# Substitutions in a minibinder against a PadR-like regulator

A helical tyrosine of the target lay against both helices of the starting binder, touching a leucine on one and a histidine on the other. Around it, the site offered a second tyrosine, several histidines, and a scatter of lysines and arginines. The target was a PadR-like family transcriptional regulator from Ktedonobacterales, possibly one domain of the full protein, and the binder was a 63-residue miniprotein.

Target sequence: MLADMLILAALLSRPMHGYEIKKTYDQTLGGLVTLHHNQLYPALRRFEEMGVVRREAIEQQGKPDRHIYHLTDHGLSELREMLRDFPHAIARNDMDFYVRFALFGFLEPEDRVKILQTRIQALQSLVLEKGRYQKYLDSPIVGKIQPYVEKLNAFNDQRIRAELEWLARMIEQVQFP

Starting binder: MSEKLKDAIAKLQQIEKLSEETVEDYAASKASGTGAFTEEEALETLSLAPDHAVEVIKDYLNN

Here is the predicted structure of the unmutated complex.
């Protein structure tokens, strides 16, 4: 799903060889997510079977054929549906949100707002859940872990609250083209 | 000049890294037996590395 969206997004700019798709994918999120060829090529074959991508073969003398991949109109429609499909079940996942946010330029303003509102609701729910104490009682291992888990939780709480403030400001900004 | 050369070197290093990944991904696909990344796909990918390297050099020389 996440890989599928990024592969198709690379093809939005121009038709590409698989070599170029992988390069574009690996650069998109600052190297946080890498795409291996054995993930890329099965996805491209599946997309071709679905009519999402069209493969063009260019014959070359004494060299392997070159394959250029084109996003079809159906493929653009499928990508937009993938981006819009942001249910609460995945709304806490940072990468699922970040990839969609980066591609907001390909969505209508109302879809951008819906995605932001879903993310806000998911993060607010997460803050409320973190207000509940997690009990790992009666274990010596828990005693050594608990102080550092608490430090990490406090840091993550600060991150979530900062993101919520940013998201509230972003609601207005994404309504413009 | 030295920033321009550093940029060209970095691009050539990226091409080398991608070629290494291509070989590694093919080996993994072959070991799994799935056919996920075929020999033809790997050979095509490797064959593009010289063309990209030439483009890096041309860009360096023309800028």
């Amino acid at each position: 799903m996440l890989a599928d969206m990024l592969i198709l997004a690379a093809l939005l700019s121009r038709p590409m060889h698989g070599y170029e798709i992988k390069k574009t994918y690996d650069q998109t999120l600052g190297g946080l997510v890498t795409l291996h060829h054995n993930q890329l090529y099965p996805a491209l074959r599946r997309f071709e079977e679905m009519g999402v991508v069209r493969r063009e073969a260019i014959e070359q003398q004494g060299k392997p054929d070159r394959h250029i991949y084109h996003l079809t109109d159906h493929g653009l429609s499928e990508l937009r549906e993938m981006l819009r499909d942001f249910p609460h079940a995945i709304a806490r996942n940072d990468m699922d949100f970040y990839v969609r946010f980066a591609l907001f330029g390909f969505l209508e303003p109302e879809d951008r707002v819906k995605i932001l509102q879903t993310r806000i609701q998911a993060l607010q729910s997460l803050v409320l859940e973190k207000g509940r104490y997690q009990k790992y009682l009666d274990s010596p291992i828990v005693g050594k872990i608990q102080p550092y888990v608490e430090k990490l939780n406090a840091f993550n709480d600060q991150r979530i609250r900062a993101e919520l403030e940013w998201l509230a400001r972003m609601i207005e900004q994404v309504q413009f083209p | 000049m030295s920033e321009k050369l550093k940029d060209a070197i970095a691009k050539l290093q990226q091409i080398e890294k991608l070629s290494e990944e291509t070989v590694e991904d093919y080996a993994a696909s072959k070991a799994s037996g799935t056919g996920a990344f075929t020999e033809e796909e790997a050979l095509e990918t490797l064959s593009l590395a010289p063309d990209h390297a030439v483009e890096v050099i041309k860009d360096y020389l023309n800028n």

All structures and substitution effects were predicted by computer, not measured. Each mutant was built on the baseline, meaning the best design up to that point, and compared with it.

## 1. D25L

D25L was predicted to be severely damaging and was dropped. On binder helix 1, D25 had hydrogen-bonded to target H36 and H37, including the H37 backbone. A leucine side chain cannot make these bonds, a plausible cause, although the mutant could not be placed reliably on the target.

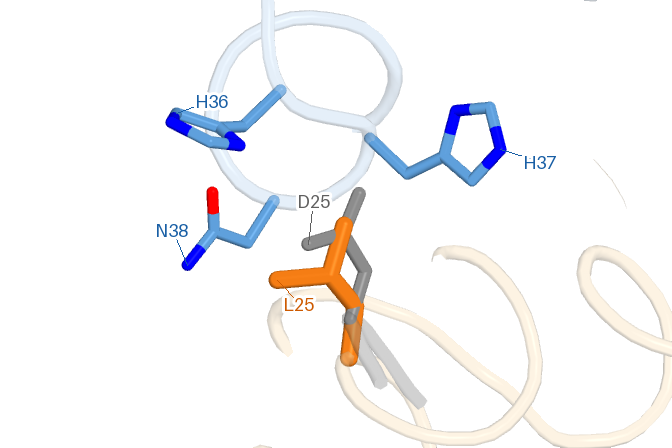
D25L beside target H36, H37 and N38, with the old side chain in gray, the new one in orange and target residues in blue. Only one of the repeated predictions is pictured each time, with dashes for its possible hydrogen bonds; a bond that most other predictions lack is treated as absent in the text.

## 2. L18V, E41D, E44Y

The combination of L18V, E41D and E44Y came out far behind in the prediction. Binder L18, on helix 1, had rested against target Y19 and K22. On helix 2, E41 had touched target Y41 and paired with R45, while E44 lay along target D65, R66 and H67 and hydrogen-bonded to the last. The mutant's binding mode was uncertain, and no single substitution could be blamed.

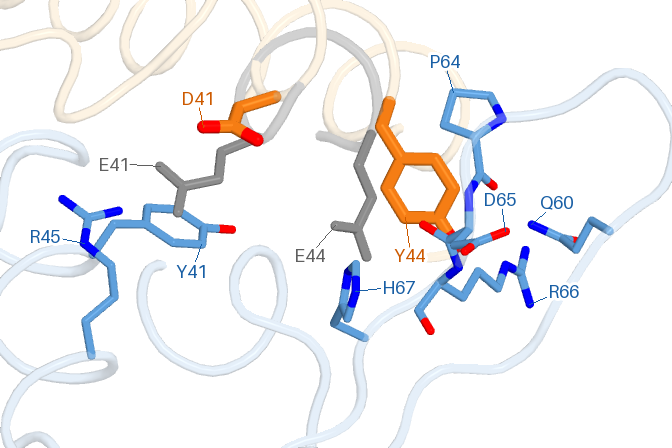
E44Y and E41D, overlaid on the earlier design's pose, near target Y41, R45, R66 and H67.

## 3. I9L, L18M, H52D

Together, I9L, L18M and H52D were computed to be favorable, and all three entered the baseline. Binder M18 kept the contacts with target Y19 and K22 and also reached K23. On helix 2, D52 still touched target Y19, adding a hydrogen bond to it and a salt bridge to K23. Binder position 9 had no consistent partner. A longer nonpolar chain and an acid may both suit this tyrosine and lysine patch, though their shares were not separated.

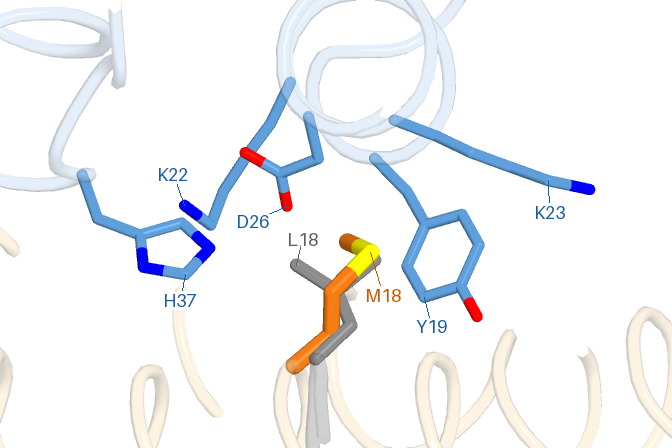
L18M beside target Y19, K22 and K23.

## 4. S19A, T34S, E55Q

The mutant carrying S19A, T34S and E55Q came out ahead in the prediction and became the baseline. These positions, in helix 1, the loop and helix 2 respectively, made no lasting contact with the target before or after. Elsewhere, binder S47 gained a hydrogen bond to target R66, but the contacts did not show how the substitutions helped.

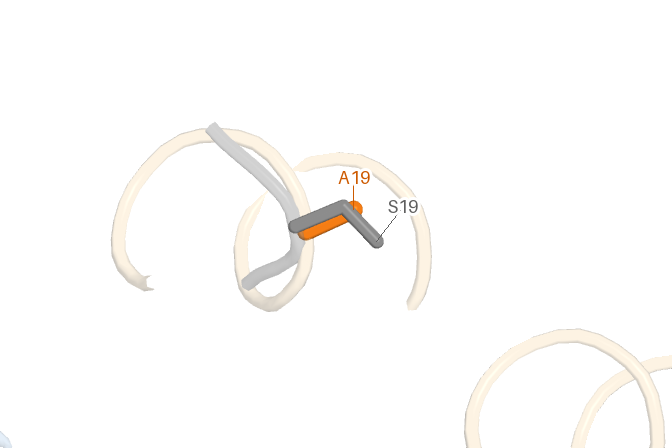
S19A, with no target residue near enough to be drawn.

## 5. E44L

E44L was computed to be strongly unfavorable. The glutamate had hydrogen-bonded to both the backbone and side chain of target H67, whereas leucine only touched P64. Binder S47 and L48 also lost their contacts with target R66. This suggested that the carboxylate held a stretch of helix 2 against the target strand.

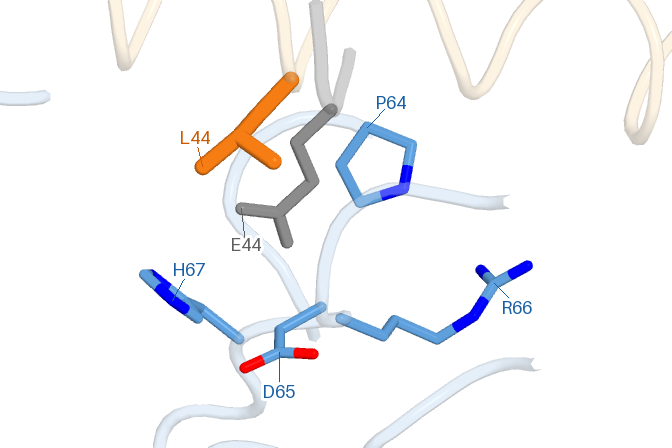
E44L beside target P64, D65, R66 and H67.

## 6. P50A

P50A was predicted to be advantageous and was carried forward. Neither residue engaged the target consistently, so contacts offered no explanation. Proline lacks the backbone NH used in helical hydrogen bonding, and alanine may have allowed a more regular helix 2.

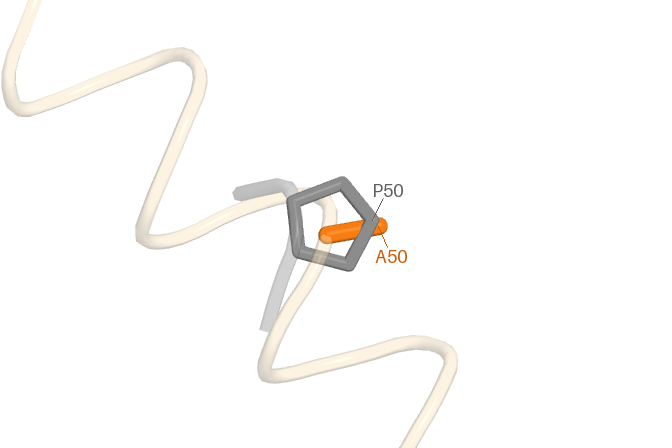
P50A, with no target residue close enough to appear.

## 7. M18L

The reversion M18L came out about level in the prediction, and the baseline kept methionine. Leucine now touched the same target residues, Y19, K22 and K23. In this background, either nonpolar side chain seemed able to cover the ring and the lysines' hydrocarbon stems.

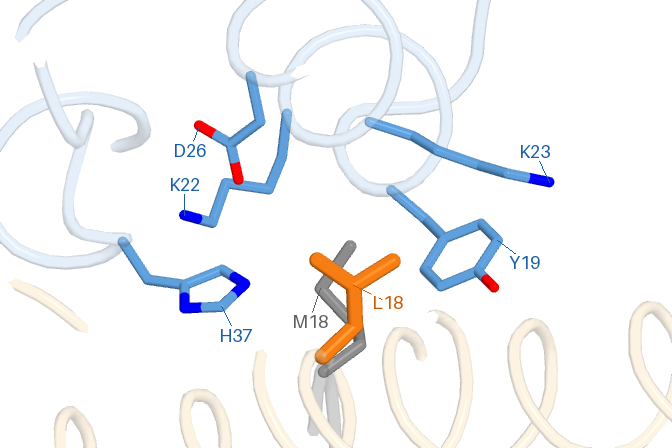
M18L beside target Y19, K22 and K23.

## 8. D25Q, A28H, S47D

D25Q, A28H and S47D were predicted to be tolerated as a set, leaving the baseline unchanged. Binder Q25 kept hydrogen bonds to target H36 and the H37 backbone but lost the one to the H37 side chain. Position 28 still only grazed target N38. On helix 2, D47 exchanged serine's hydrogen bonds to target R66 for salt bridges with K63 and R66 and a hydrogen bond to Q60. Gains and losses may have cancelled.

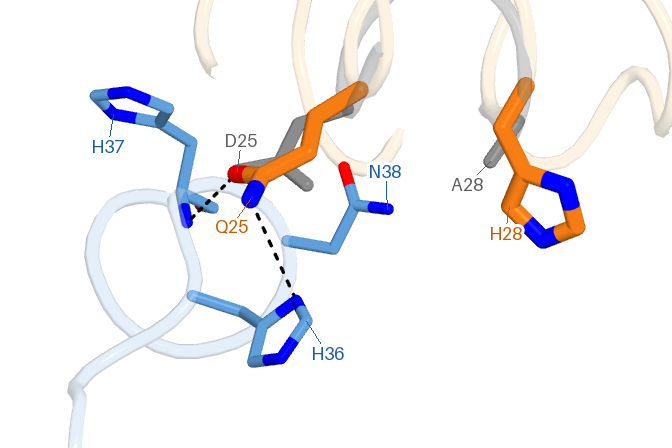
D25Q and A28H beside target H36, H37 and N38.

## 9. D25A, F37H, T45G

With D25A, F37H and T45G, the design fell far behind in the prediction. Binder A25 touched target H37 but made no hydrogen bonds. In the binder loop, the histidine replacing F37 stayed against target H37 and Y41 but lost N38. Glycine at binder position 45 removed a hydrogen bond to target Y41. Any of these losses could have contributed.

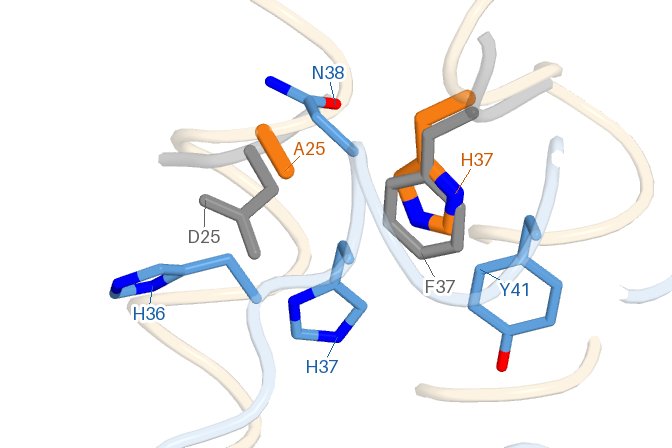
F37H and D25A beside target H36, H37, N38 and Y41.

## 10. D25M

D25M was computed to be unfavorable. Methionine still lay against target H36 and H37 but made none of the aspartate's hydrogen bonds, and a new bond from binder T22 to target H37 evidently did not compensate. Filling the space at position 25 appeared insufficient without polar bonding.

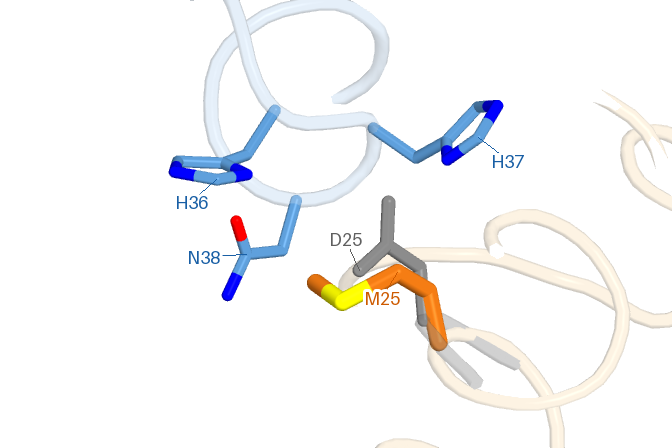
D25M beside target H36, H37 and N38.

## 11. D25N, G35E, E41V

Combining D25N, G35E and E41V was predicted to be highly damaging. Binder N25 bonded to the side chains of target H36 and H37 but no longer to the H37 backbone. Target R45 lost both its hydrogen bond to the backbone of binder loop residue 35 and its salt bridge with binder E41. Binder F37 also parted from target N38, so a disturbed loop may have added to the cost.

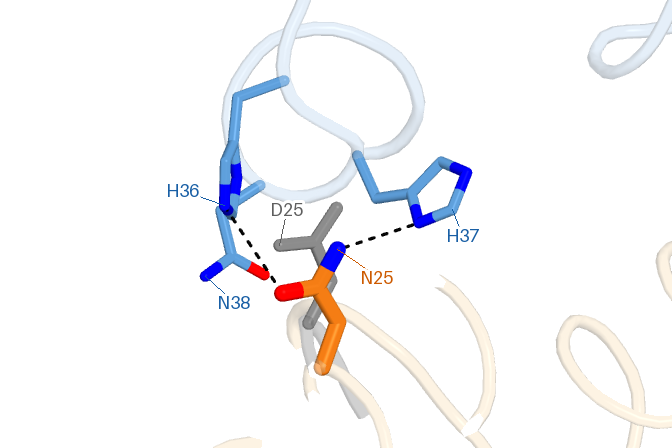
D25N beside target H36, H37 and N38.

## 12. I15T, E44D, T45S

The I15T, E44D and T45S mutant came out far behind in the prediction. Binder D44 formed a salt bridge with target R66 but gave up the H67 hydrogen bonds, perhaps because aspartate is one carbon shorter. Binder S45 lost the bond to target Y41, while position 15 remained at the fringe of target Y19. Even conservative substitutions had removed specific interactions.

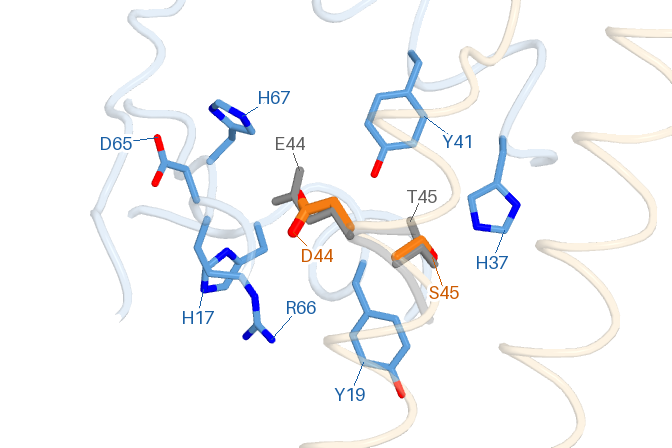
E44D and T45S near target Y19, Y41, R66 and H67.

## 13. E44P, A49D, D52E

E44P, A49D and D52E were together computed to be very unfavorable. Binder D49 added a hydrogen bond to target Y19, and E52 preserved the links to target Y19 and K23. Binder P44, however, touched only target P64, and S47 lost its bonds to target R66. The resemblance to E44L made position 44 the likeliest cause, possibly compounded by proline straining the helix.

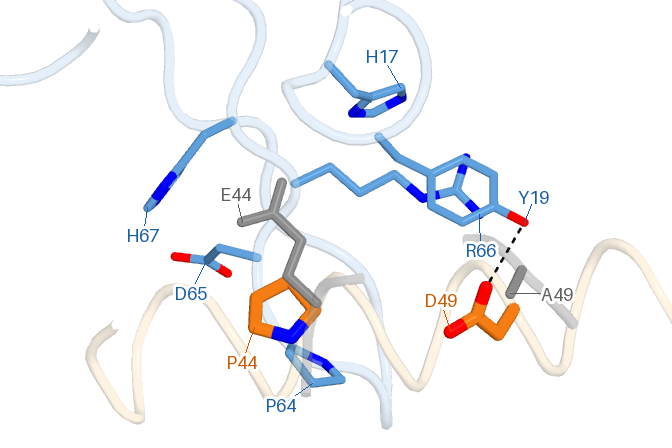
E44P and A49D near target Y19, P64, R66 and H67.

## 14. M18E, E44D, S47D

The set M18E, E44D and S47D was predicted to be severely damaging. Binder E18 traded methionine's packing for a hydrogen bond to target Y19, and D44 only brushed target D65, R66 and H67. Binder D47 again paired with target K63 and R66. Because S47D had appeared in a tolerated mutant, the other two substitutions were the stronger suspects.

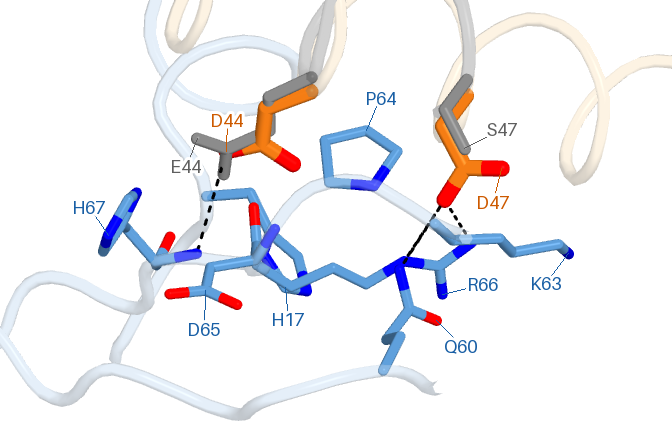
E44D and S47D near target Q60, K63, R66 and H67.

## 15. E21I

E21I was computed to be roughly neutral and was not adopted. On helix 1, the glutamate had formed a salt bridge with target K22 while sitting near the like charge of D26. Isoleucine made only glancing contact with target K22 and H37. Removing an attraction and a repulsion together may have left the balance unchanged.

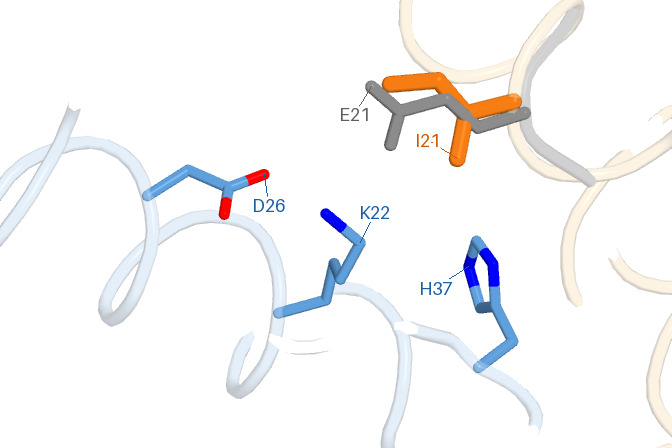
E21I beside target K22, D26 and H37.

## 16. F37M, E41K, L43I

F37M, E41K and L43I put the mutant far behind in the prediction, with no dependable placement on the target. In the baseline, binder F37 had nestled among target H37, N38 and Y41, E41 had paired with target R45, and L43 had touched target P64. A lysine facing arginine and the loss of the aromatic ring were both plausible causes.

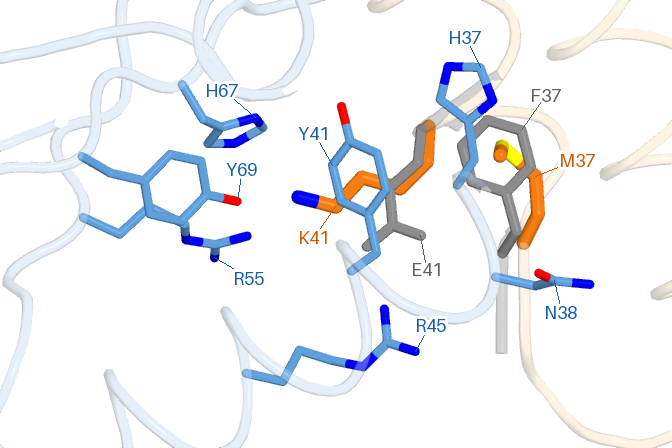
F37M and E41K, overlaid on the earlier design's pose, near target H37, N38, Y41 and R45.

## 17. T22V, T45N, L48F

T22V, T45N and L48F were predicted to be tolerated together, without displacing the baseline. Binder V22 made fuller contact with target H37. Binder N45 kept the hydrogen bond to target Y41 and added one to the Y19 backbone, while F48 retained target H17, Y19 and R66 and reached E20. Binder S47 lost a hydrogen bond to target R66, which may have offset the additions.

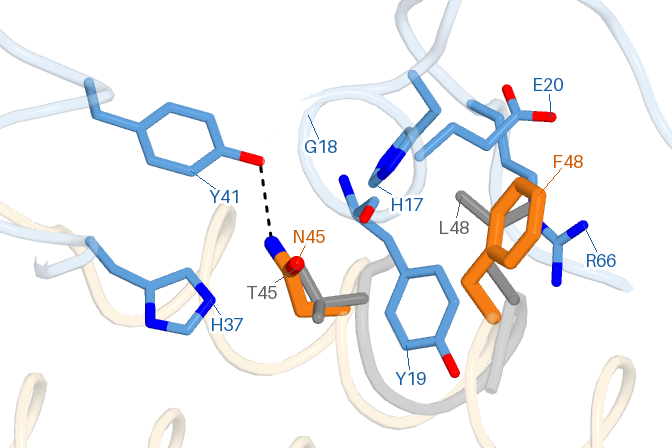
L48F and T45N near target H17, Y19, E20, Y41 and R66.

## The resulting design and what the predictions favored

The best design was mutant 6, which carried I9L, L18M, S19A, T34S, P50A, H52D and E55Q. It came out far ahead of the start in the prediction, with a confidently modelled interface.

Final binder: MSEKLKDALAKLQQIEKMAEETVEDYAASKASGSGAFTEEEALETLSLAADDAVQVIKDYLNN

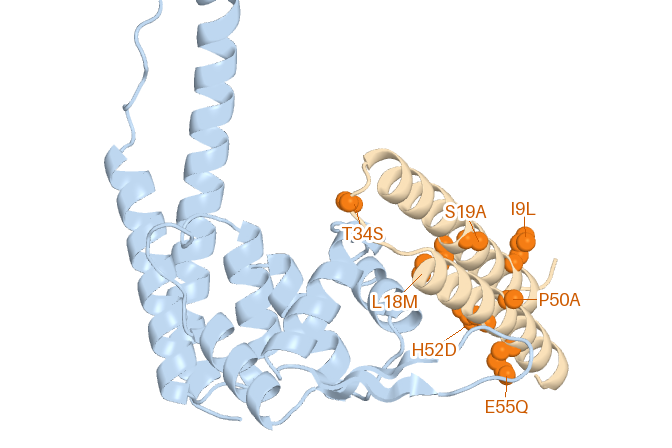
The whole final complex, with the target in pale blue, the binder in pale orange and side chains that differ from the start as orange spheres.

The predictions most clearly favored two polar anchors on the binder. One was glutamate at 44, bonded to target H67; every mutant that replaced it fell far behind, including those with aspartate. The other was aspartate at 25, bonded to target H36 and H37. Glutamine, which also reached the H37 backbone, was tolerated alongside other substitutions, whereas leucine and methionine were each unfavorable alone.

Around target Y19, K22 and K23, the favored binder had methionine or leucine at 18 and an acid at 52. It kept G35, F37, E41 and a hydrogen-bonding residue at 45 facing the target helix that carries Y41 and R45. Support for these four positions and for 52 came only from combined substitutions. Binder position 21 accepted isoleucine, and away from the interface alanine was preferred to proline at 50.

The predictions argued against making either anchor nonpolar and, less directly, against shortening the side chain at 44 or placing positive charge opposite target R45. New contacts elsewhere did not rescue any mutant that had lost an anchor.